User: The target is profilin from Saccharomycetales.

Target sequence: MSWQAYTDNLVSSGKIDKAALYSRAGDSLWAQSSNFQLDPKEITGIAKGYDDPSDLQAHGLHVQGQKYMLLRADDRSIYGRLDAEGVVAVRTKQAILIAHYPAGVVAGEATTVVEKLADYLISVNY

Starting binder: GNSSSERAIALLEFYEKQYGEKIPEFKELIEKLKKKDLTVEEIFEIWDEFLLKNFKKIREAMKQ

A model of the two together, with the target as the first chain:
């Protein structure tokens, strides 16, 4: 299955409107939905945040030029909220899955979709 | 575990310090969460509901 098929799966869930897949270090884009480009500083900031969240806490989570308040920031999962929208970034063995969900989506439904794909990737050593 | 719950509370305390004067409800929320034996997931759900219910105040407070 191509990397694009994974971002397509996230969007097809009906809970995610934009998605991307990056290398674990955040230095290489593997796939993205057509409207989801992150600034390199944004994705490398996320990648660092799993090991050291201090900068994300102090300066905020930035995605496509928008600042989100953190809901969670631990070794695998970084969630953010802005207004009624949100972002989910989950790190696997080799990748970071990043997704945005629009207003009207229950945050737990969006995070579950991304976390389940992350579990699958981990189970196949990705 | 309890260290994950402590980190979740610490994050909320960080935001209360930054926005608590504009959103006094932050302090009340944090005090309630600290008095309960909650899982990390329960804390995140309560925190998310708070952000969603108060998003207008939060948006105004984040303008800087």
């Amino acid at each position: 299955m191509s990397w694009q098929a994974y971002t397509d799966n996230l969007v097809s869930s009906g809970k995610i409107d934009k998605a991307a897949l990056y290398s674990r270090a955040g230095d290489s884009l593997w796939a993205q939905s057509s409207n989801f480009q992150l600034d390199p500083k944004e994705i490398t900031g996320i990648a660092k945040g799993y090991d050291d969240p201090s900068d994300l806490q102090a300066h905020g989570l930035h995605v496509q030029g928008q600042k989100y308040m953190l809901l969670r920031a631990d070794d695998r999962s970084i969630y953010g909220r802005l207004d009624a929208e949100g972002v989910v970034a989950v790190r696997t063995k080799q990748a970071i899955l990043i997704a945005h969900y629009p207003a009207g989506v229950v945050a737990g439904e969006a995070t579950t979709v991304v976390e389940k794909l992350a579990d699958y990737l981990i189970s196949v050593n990705y | 575990g309890n260290s994950s719950s402590e980190r979740a509370i610490a994050l909320l305390e960080f935001y209360e310090k930054q926005y608590g004067e504009k959103i006094p409800e932050f302090k009340e929320l944090i005090e309630k969460l600290k008095k309960k034996d909650l899982t990390v997931e329960e804390i995140f759900e309560i925190w998310d509901e708070f952000l969603l219910k108060n998003f207008k105040k939060i948006r105004e407070a984040m303008k800087q």

All structures and binding changes discussed here are computed predictions, not experimental observations. What happens when the binder takes the mutations D48N, R59H and M62I?

Model: Predicted affinity is much lower, so the starting binder remains the parent sequence. All three positions lie on its third helix, where D48 and R59 form salt bridges with profilin's R81 and D83, and M62 rests against profilin's K67 and M69. Losing those charge pairs may hurt, but the design cannot be placed reliably on the target, so its new contacts are unknown.

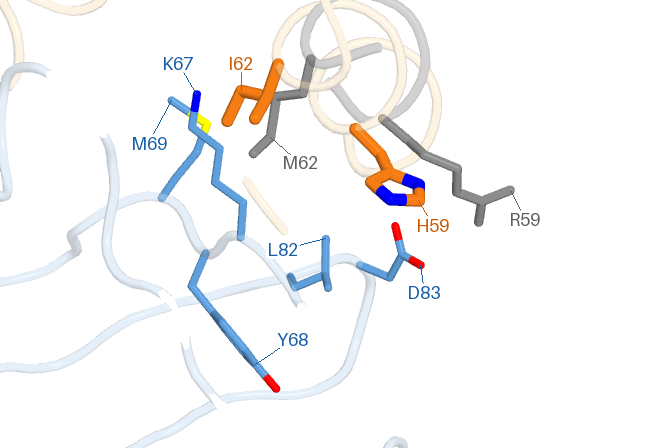
M62I and R59H overlaid on the parent's pose near profilin's K67, M69 and D83, with old side chains gray, new ones orange and target residues blue. Only one of the repeated predictions is pictured each time, with dashes for its possible hydrogen bonds; the discussion ignores those that don't recur across predictions.

User: What about D48N with Y15K and M62Y?

Model: This design scores far below the parent sequence. On the binder's first helix, Y15 lies against profilin's M69 and L70 and hydrogen-bonds to the L70 backbone. Lysine probably suits that greasy patch poorly, though no dependable pose emerges and the other mutations may share the blame.

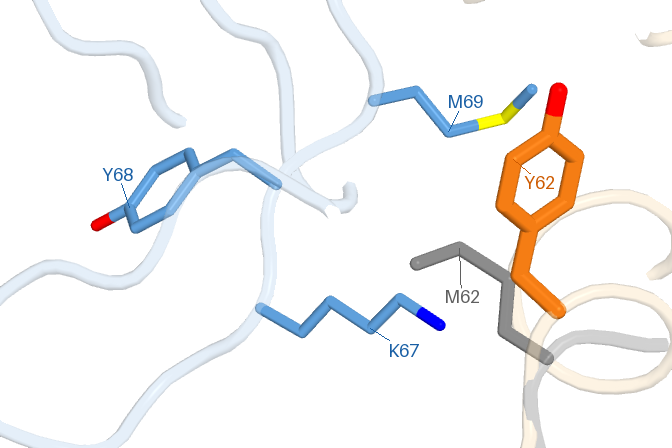
M62Y overlaid on the parent's pose beside profilin's K67, Y68 and M69.

User: How do V40L, F44V and W47K fare?

Model: They give a poorer predicted binder. In the parent sequence, V40 has no stable contact, F44 meets profilin's L71 and R72, and W47 covers profilin's M69 and L71 while hydrogen-bonding to its L70 backbone. The new arrangement is uncertain, but burying a lysine there would plausibly be costly.

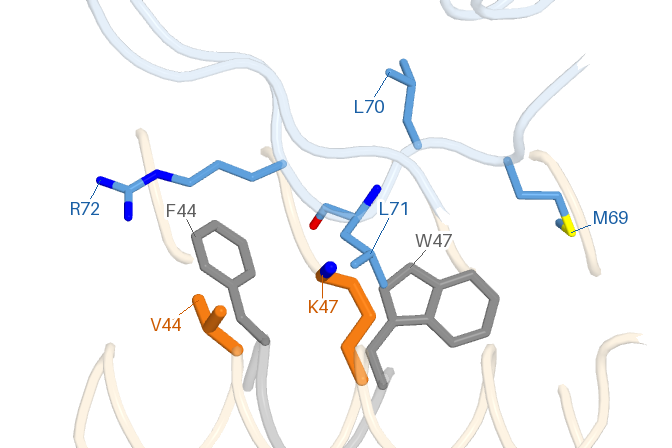
W47K and F44V superimposed on the parent's pose, with profilin's M69, L70, L71 and R72.

User: And F44V with D48A and L51I?

Model: Predicted affinity is much higher, and this becomes the parent sequence. The binder's V44 keeps profilin's L71 and R72 and adds its Y79. A48 gives up the salt bridge to profilin's R81, instead nestling against it and hydrogen-bonding to it through the backbone. I51 retains profilin's M69 and R81 but leaves L71. Elsewhere, the binder's L11 and V40 reach profilin's R72, and E45 hydrogen-bonds to the target's G108 backbone. Smaller side chains at 44 and 48 may let the third helix sit closer, though no single mutation can take the credit.

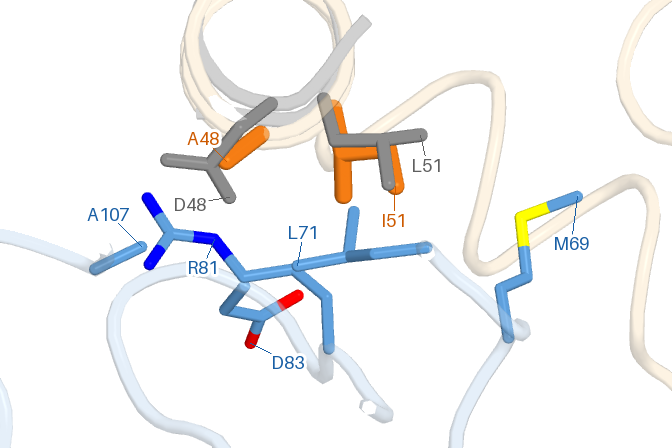
L51I and D48A beside profilin's M69, L71 and R81.

User: What do Q18W, V40W and W47V do?

Model: The design is expected to be a far weaker binder. V47 still touches profilin's L71 but loses M69 and the hydrogen bond to L70, suggesting that valine is too short here. W40 meets profilin's R72 as valine did, and W18 replaces a glancing contact with nothing stable. The binder's V44 also trades profilin's L71 and R72 for A107.

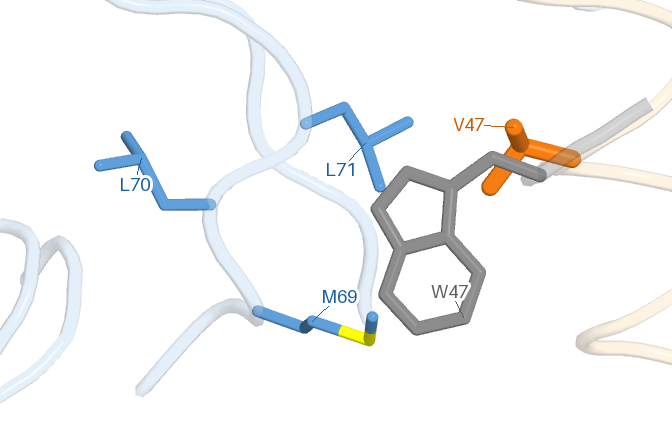
W47V with profilin's M69, L70 and L71.

User: What about F14N, V44W and W47L?

Model: Together they score far below the parent sequence. They remove the F14 ring from profilin's Q57 and A58 and the W47 ring from its M69 and L71, while adding bulk where V44 fits against the target. Lost coverage and crowding are both plausible, but the modelled pose is too uncertain to tell.

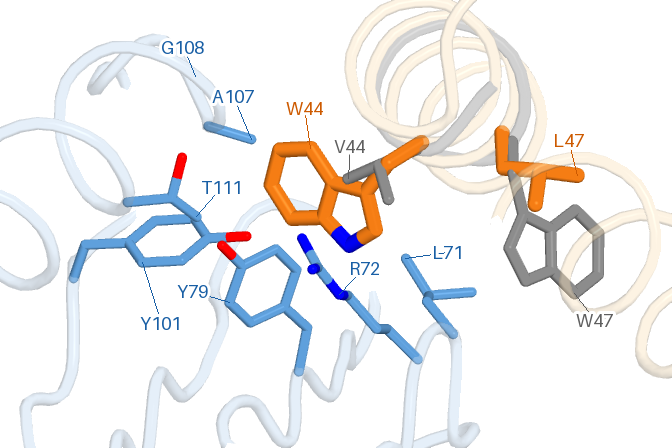
V44W and W47L near profilin's L71, R72, Y79 and A107.

User: How does a design with L11W, A48K and Q64E compare?

Model: It is a much poorer predicted binder. Its placement is unresolved, but tryptophan may overfill the space L11 occupies by profilin's Q57 and L70 through R72, and K48 would bring positive charge beside profilin's R81. The binder's terminal Q64 only grazes profilin's K67 to begin with.

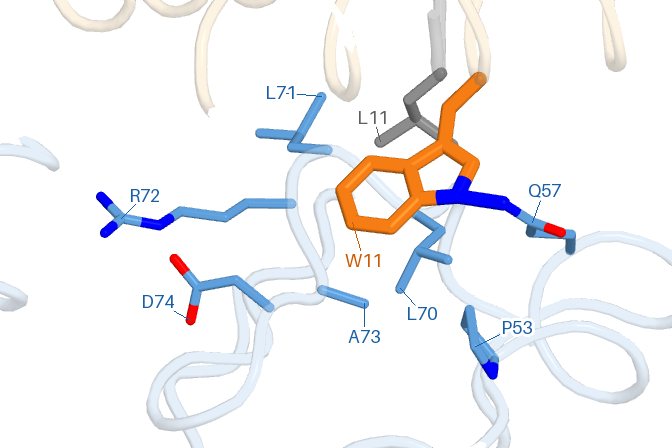
L11W among profilin's Q57, L70, L71 and R72.

User: And L11Q, Y15F and E45P?

Model: Predicted affinity is far lower. With no trustworthy pose, only the chemistry offers clues. Glutamine makes a hydrophobic contact polar, phenylalanine lacks the hydroxyl for bonding to profilin's L70 backbone, and proline may distort the third helix where E45 reaches profilin's G108.

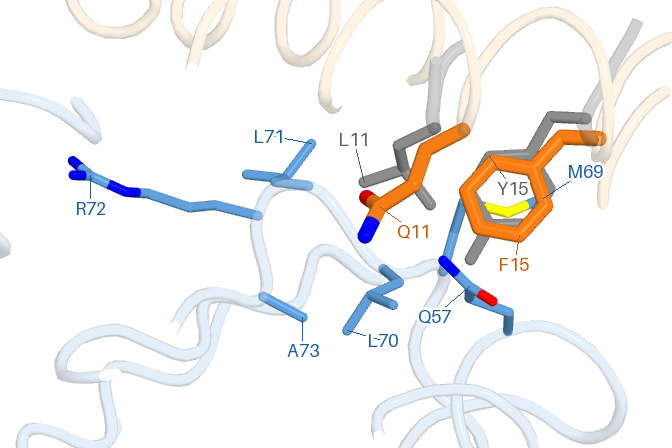
L11Q and Y15F beside profilin's Q57, M69, L70 and L71.

User: What comes of Y15L, E49Y and I51E?

Model: A much weaker binder is expected. E51 gains a salt bridge with profilin's R81, but L15 touches profilin's L71 in place of M69 and L70, losing the backbone hydrogen bond. Y49 finds no lasting partner. The binder shifts, taking its L11 off profilin's Q57, L70 and L71 and bringing its R7 near the target's like-charged R76. The new salt bridge apparently cannot offset all this.

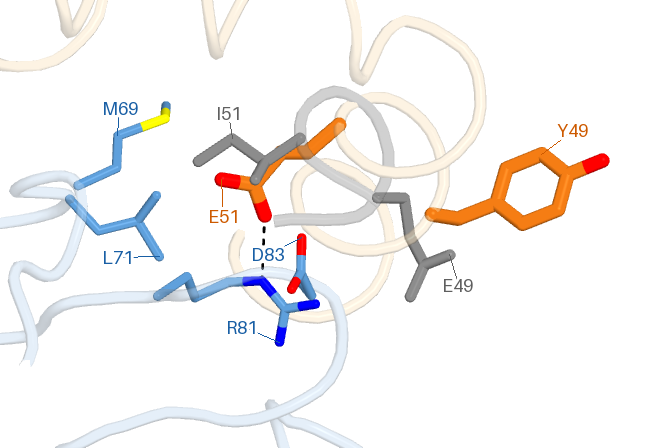
I51E and E49Y with profilin's M69, L71, R81 and D83.

User: What about V40Q, I51F and L52V?

Model: That combination scores far below the parent sequence. There, V40 touches profilin's R72, L52 touches its A84, and I51 fits against its M69 and R81. Phenylalanine may be too bulky at 51, although there is no reliable structure to support that reading.

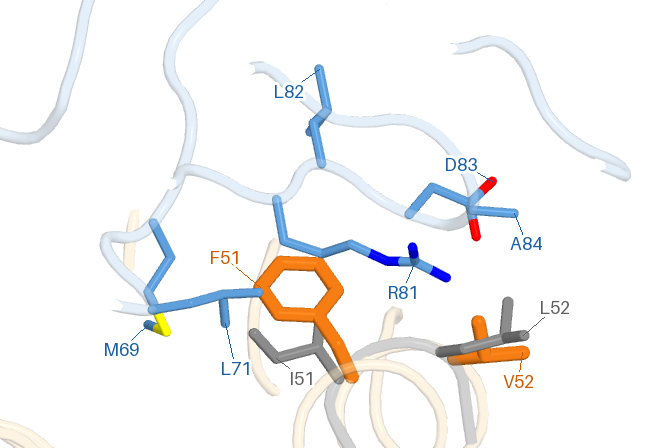
I51F and L52V near profilin's M69, R81 and A84.

User: And L52V with W47F and K53E?

Model: This is a better predicted binder and becomes the parent sequence. F47 still covers profilin's M69 and L71 without tryptophan's hydrogen bond, suggesting that the aromatic ring matters more than that bond. V52 keeps the contact with profilin's A84, and position 53 stays clear of the target. The binder's S4 gains a hydrogen bond to profilin's D74 and its F26 reaches profilin's M69, while L11 loses profilin's R72 and R59 loses its salt bridge to profilin's D83. These mixed changes do not clearly explain the gain.

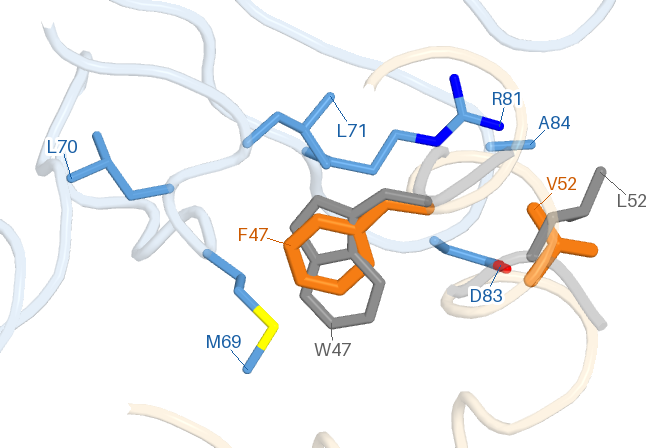
W47F and L52V beside profilin's M69, L70, L71 and A84.

User: How do D37N, F47K and V52E fare?

Model: Predicted affinity is much lower. K47 touches profilin's L71 and hydrogen-bonds to its backbone but no longer covers M69. E52 adds a salt bridge with profilin's R81, and the binder's loop position 37 remains out of contact. The new polar bonds seem a poor exchange for the aromatic ring, and the binder's L11 and F14 also lose profilin's L71 and A58, respectively.

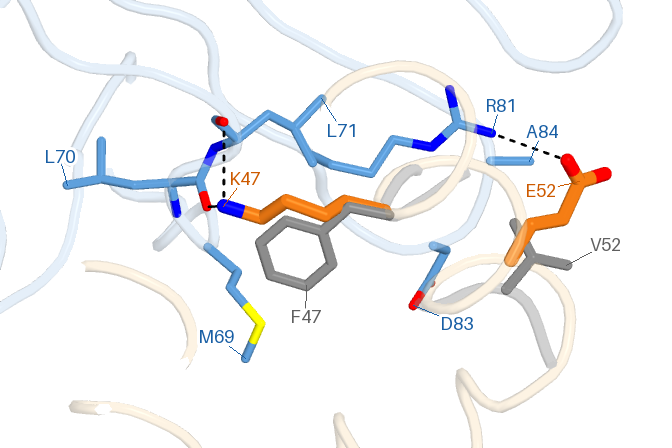
V52E and F47K with profilin's M69, L71, R81 and A84.

User: What happens with L11E, V40L and A48G?

Model: The design is expected to bind far more weakly. How it would sit is unclear. Glutamate puts a charge where L11 meets profilin's Q57, L70 and L71, while glycine removes the methyl group beside profilin's R81 and may loosen the helix.

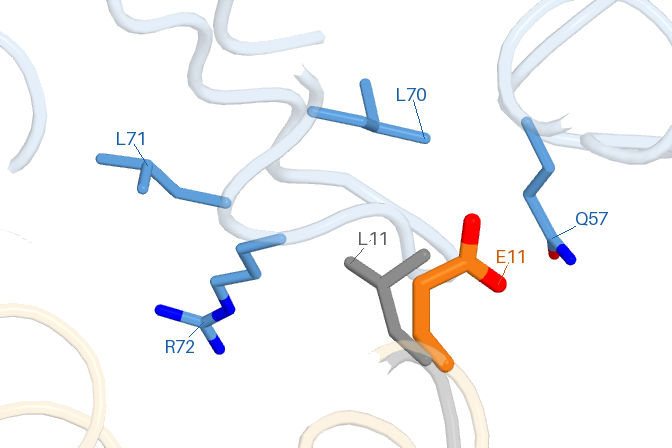
L11E overlaid on the parent's pose near profilin's Q57, L70 and L71.

User: What about R7D, V52P and M62F?

Model: They make a much poorer predicted binder, with no settled pose. D7 would face profilin's D74 with a like charge, and proline could kink the third helix near profilin's A84. A rigid ring may also fit profilin's K67 and M69 less well than the flexible M62.

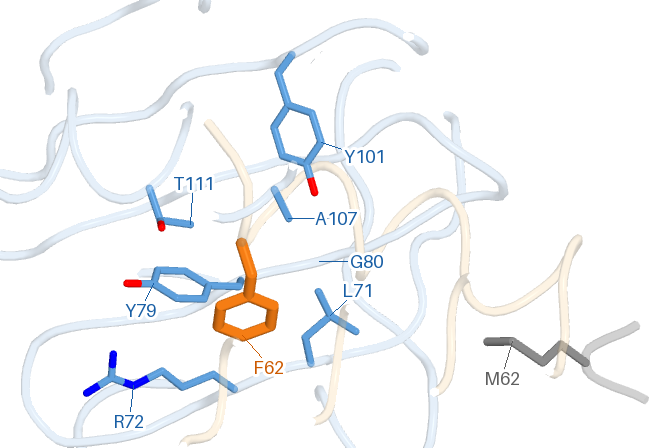
M62F superimposed on the parent's pose, with profilin's L71, R72, Y79 and A107 drawn.

User: And R7K, Y15L and V40W?

Model: This design scores far below the parent sequence. K7 preserves the positive charge near profilin's D74, but L15 cannot make tyrosine's hydrogen bond to profilin's L70, and W40 adds bulk by its R72. Losing the tyrosine is a plausible cause, though the new contacts cannot be assigned.

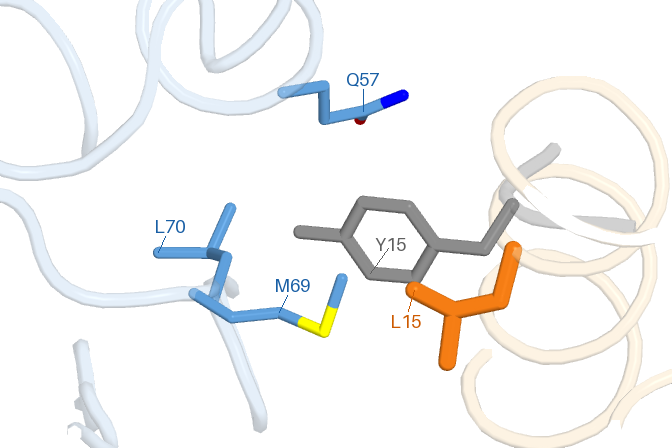
Y15L overlaid on the parent's pose beside profilin's Q57, M69 and L70.

User: What do L11A, Y15Q and A48I do?

Model: Predicted affinity is far lower. Q15 keeps the hydrogen bond to profilin's L70 but loses M69, and A11 merely brushes profilin's Q57. I48 touches profilin's L71 instead of R81, and the binder's hydrogen bonds to profilin's D74 and G108 disappear. Preserving the bond at position 15 appears insufficient when the surrounding fit is lost.

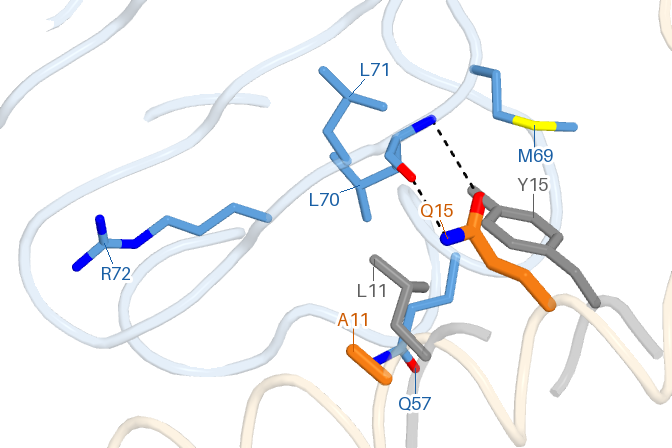
Y15Q and L11A near profilin's Q57, M69, L70 and L71.

User: How about Y15L with E41L and E45Q?

Model: A far weaker binder is expected. In the parent sequence, E41 only skims profilin's R72, and E45 hydrogen-bonds to its G108 backbone. Removing these acids could contribute, as could taking the tyrosine off profilin's M69 and L70, but the binding geometry is undetermined.

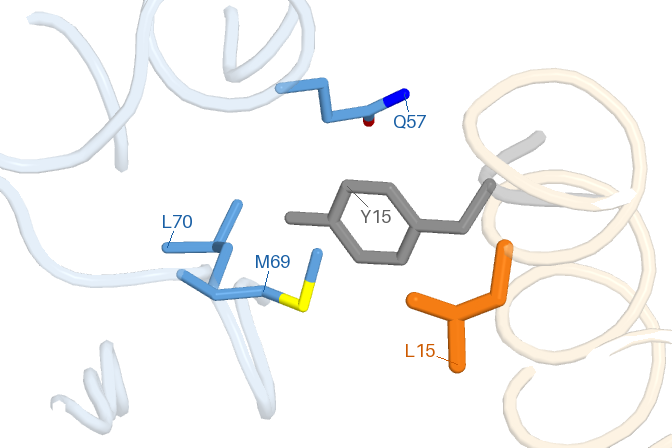
Y15L superimposed on the parent's pose, with profilin's Q57, M69 and L70.

User: And Y15A, V44D and F55Y?

Model: The result is a much poorer predicted binder. Alanine removes the ring from profilin's M69 and L70, aspartate puts a charge where V44 meets profilin's L71, R72 and Y79, and Y55 adds a hydroxyl near its L82 and D83. Lost hydrophobic contact is a reasonable guess, without a credible pose to check it against.

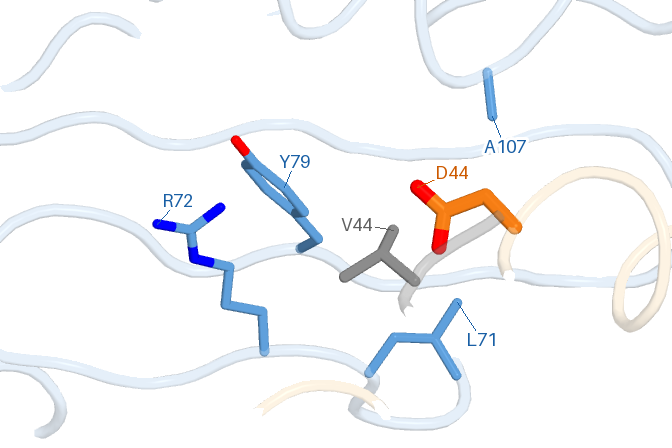
V44D among profilin's L71, R72, Y79 and A107.

User: Which design is best overall?

Model: The one carrying F44V, W47F, D48A, L51I, L52V and K53E, whose predicted affinity is far higher than the starting binder's and whose interface is modelled with confidence.

Its sequence is: GNSSSERAIALLEFYEKQYGEKIPEFKELIEKLKKKDLTVEEIVEIFAEFIVENFKKIREAMKQ

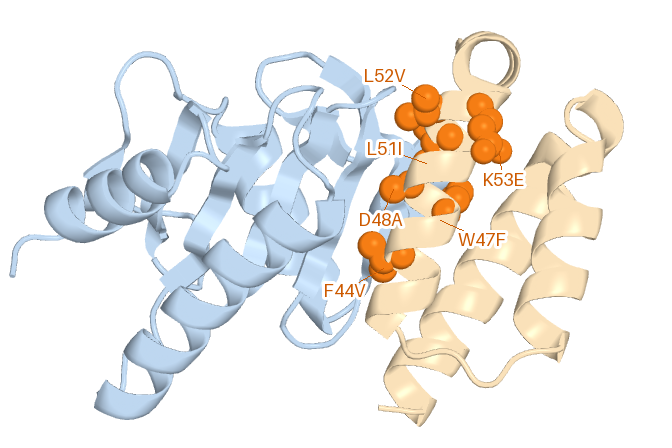
The whole final complex, with profilin pale blue, the binder pale orange and side chains that differ from the start as orange spheres.

User: What does this target want from a binder?

Model: The predictions favor hydrophobic cover over profilin's M69, L70 and L71 strand. The binder supplies it with leucine at 11, a tyrosine at 15 that also bonds to the strand's backbone, an aromatic ring at 47 and isoleucine at 51. Its Y19, F26, I58 and M62 help surround profilin's M69.

Along the third helix, they favor compact side chains: valine at 44 against profilin's L71, R72 and Y79, and alanine at 48 against its R81. Polar contacts border this core, with the binder's S4, E45 and E49 pairing with profilin's D74, G108 backbone and R81, respectively.

They disfavor charges at binder positions 11, 15, 44, 47 and 51, replacing Y15, large side chains at 44 or 48, and proline in the third helix. An added salt bridge does not appear to repay lost hydrophobic contact. Because every design combines mutations, each of these preferences is an inference from groups of changes.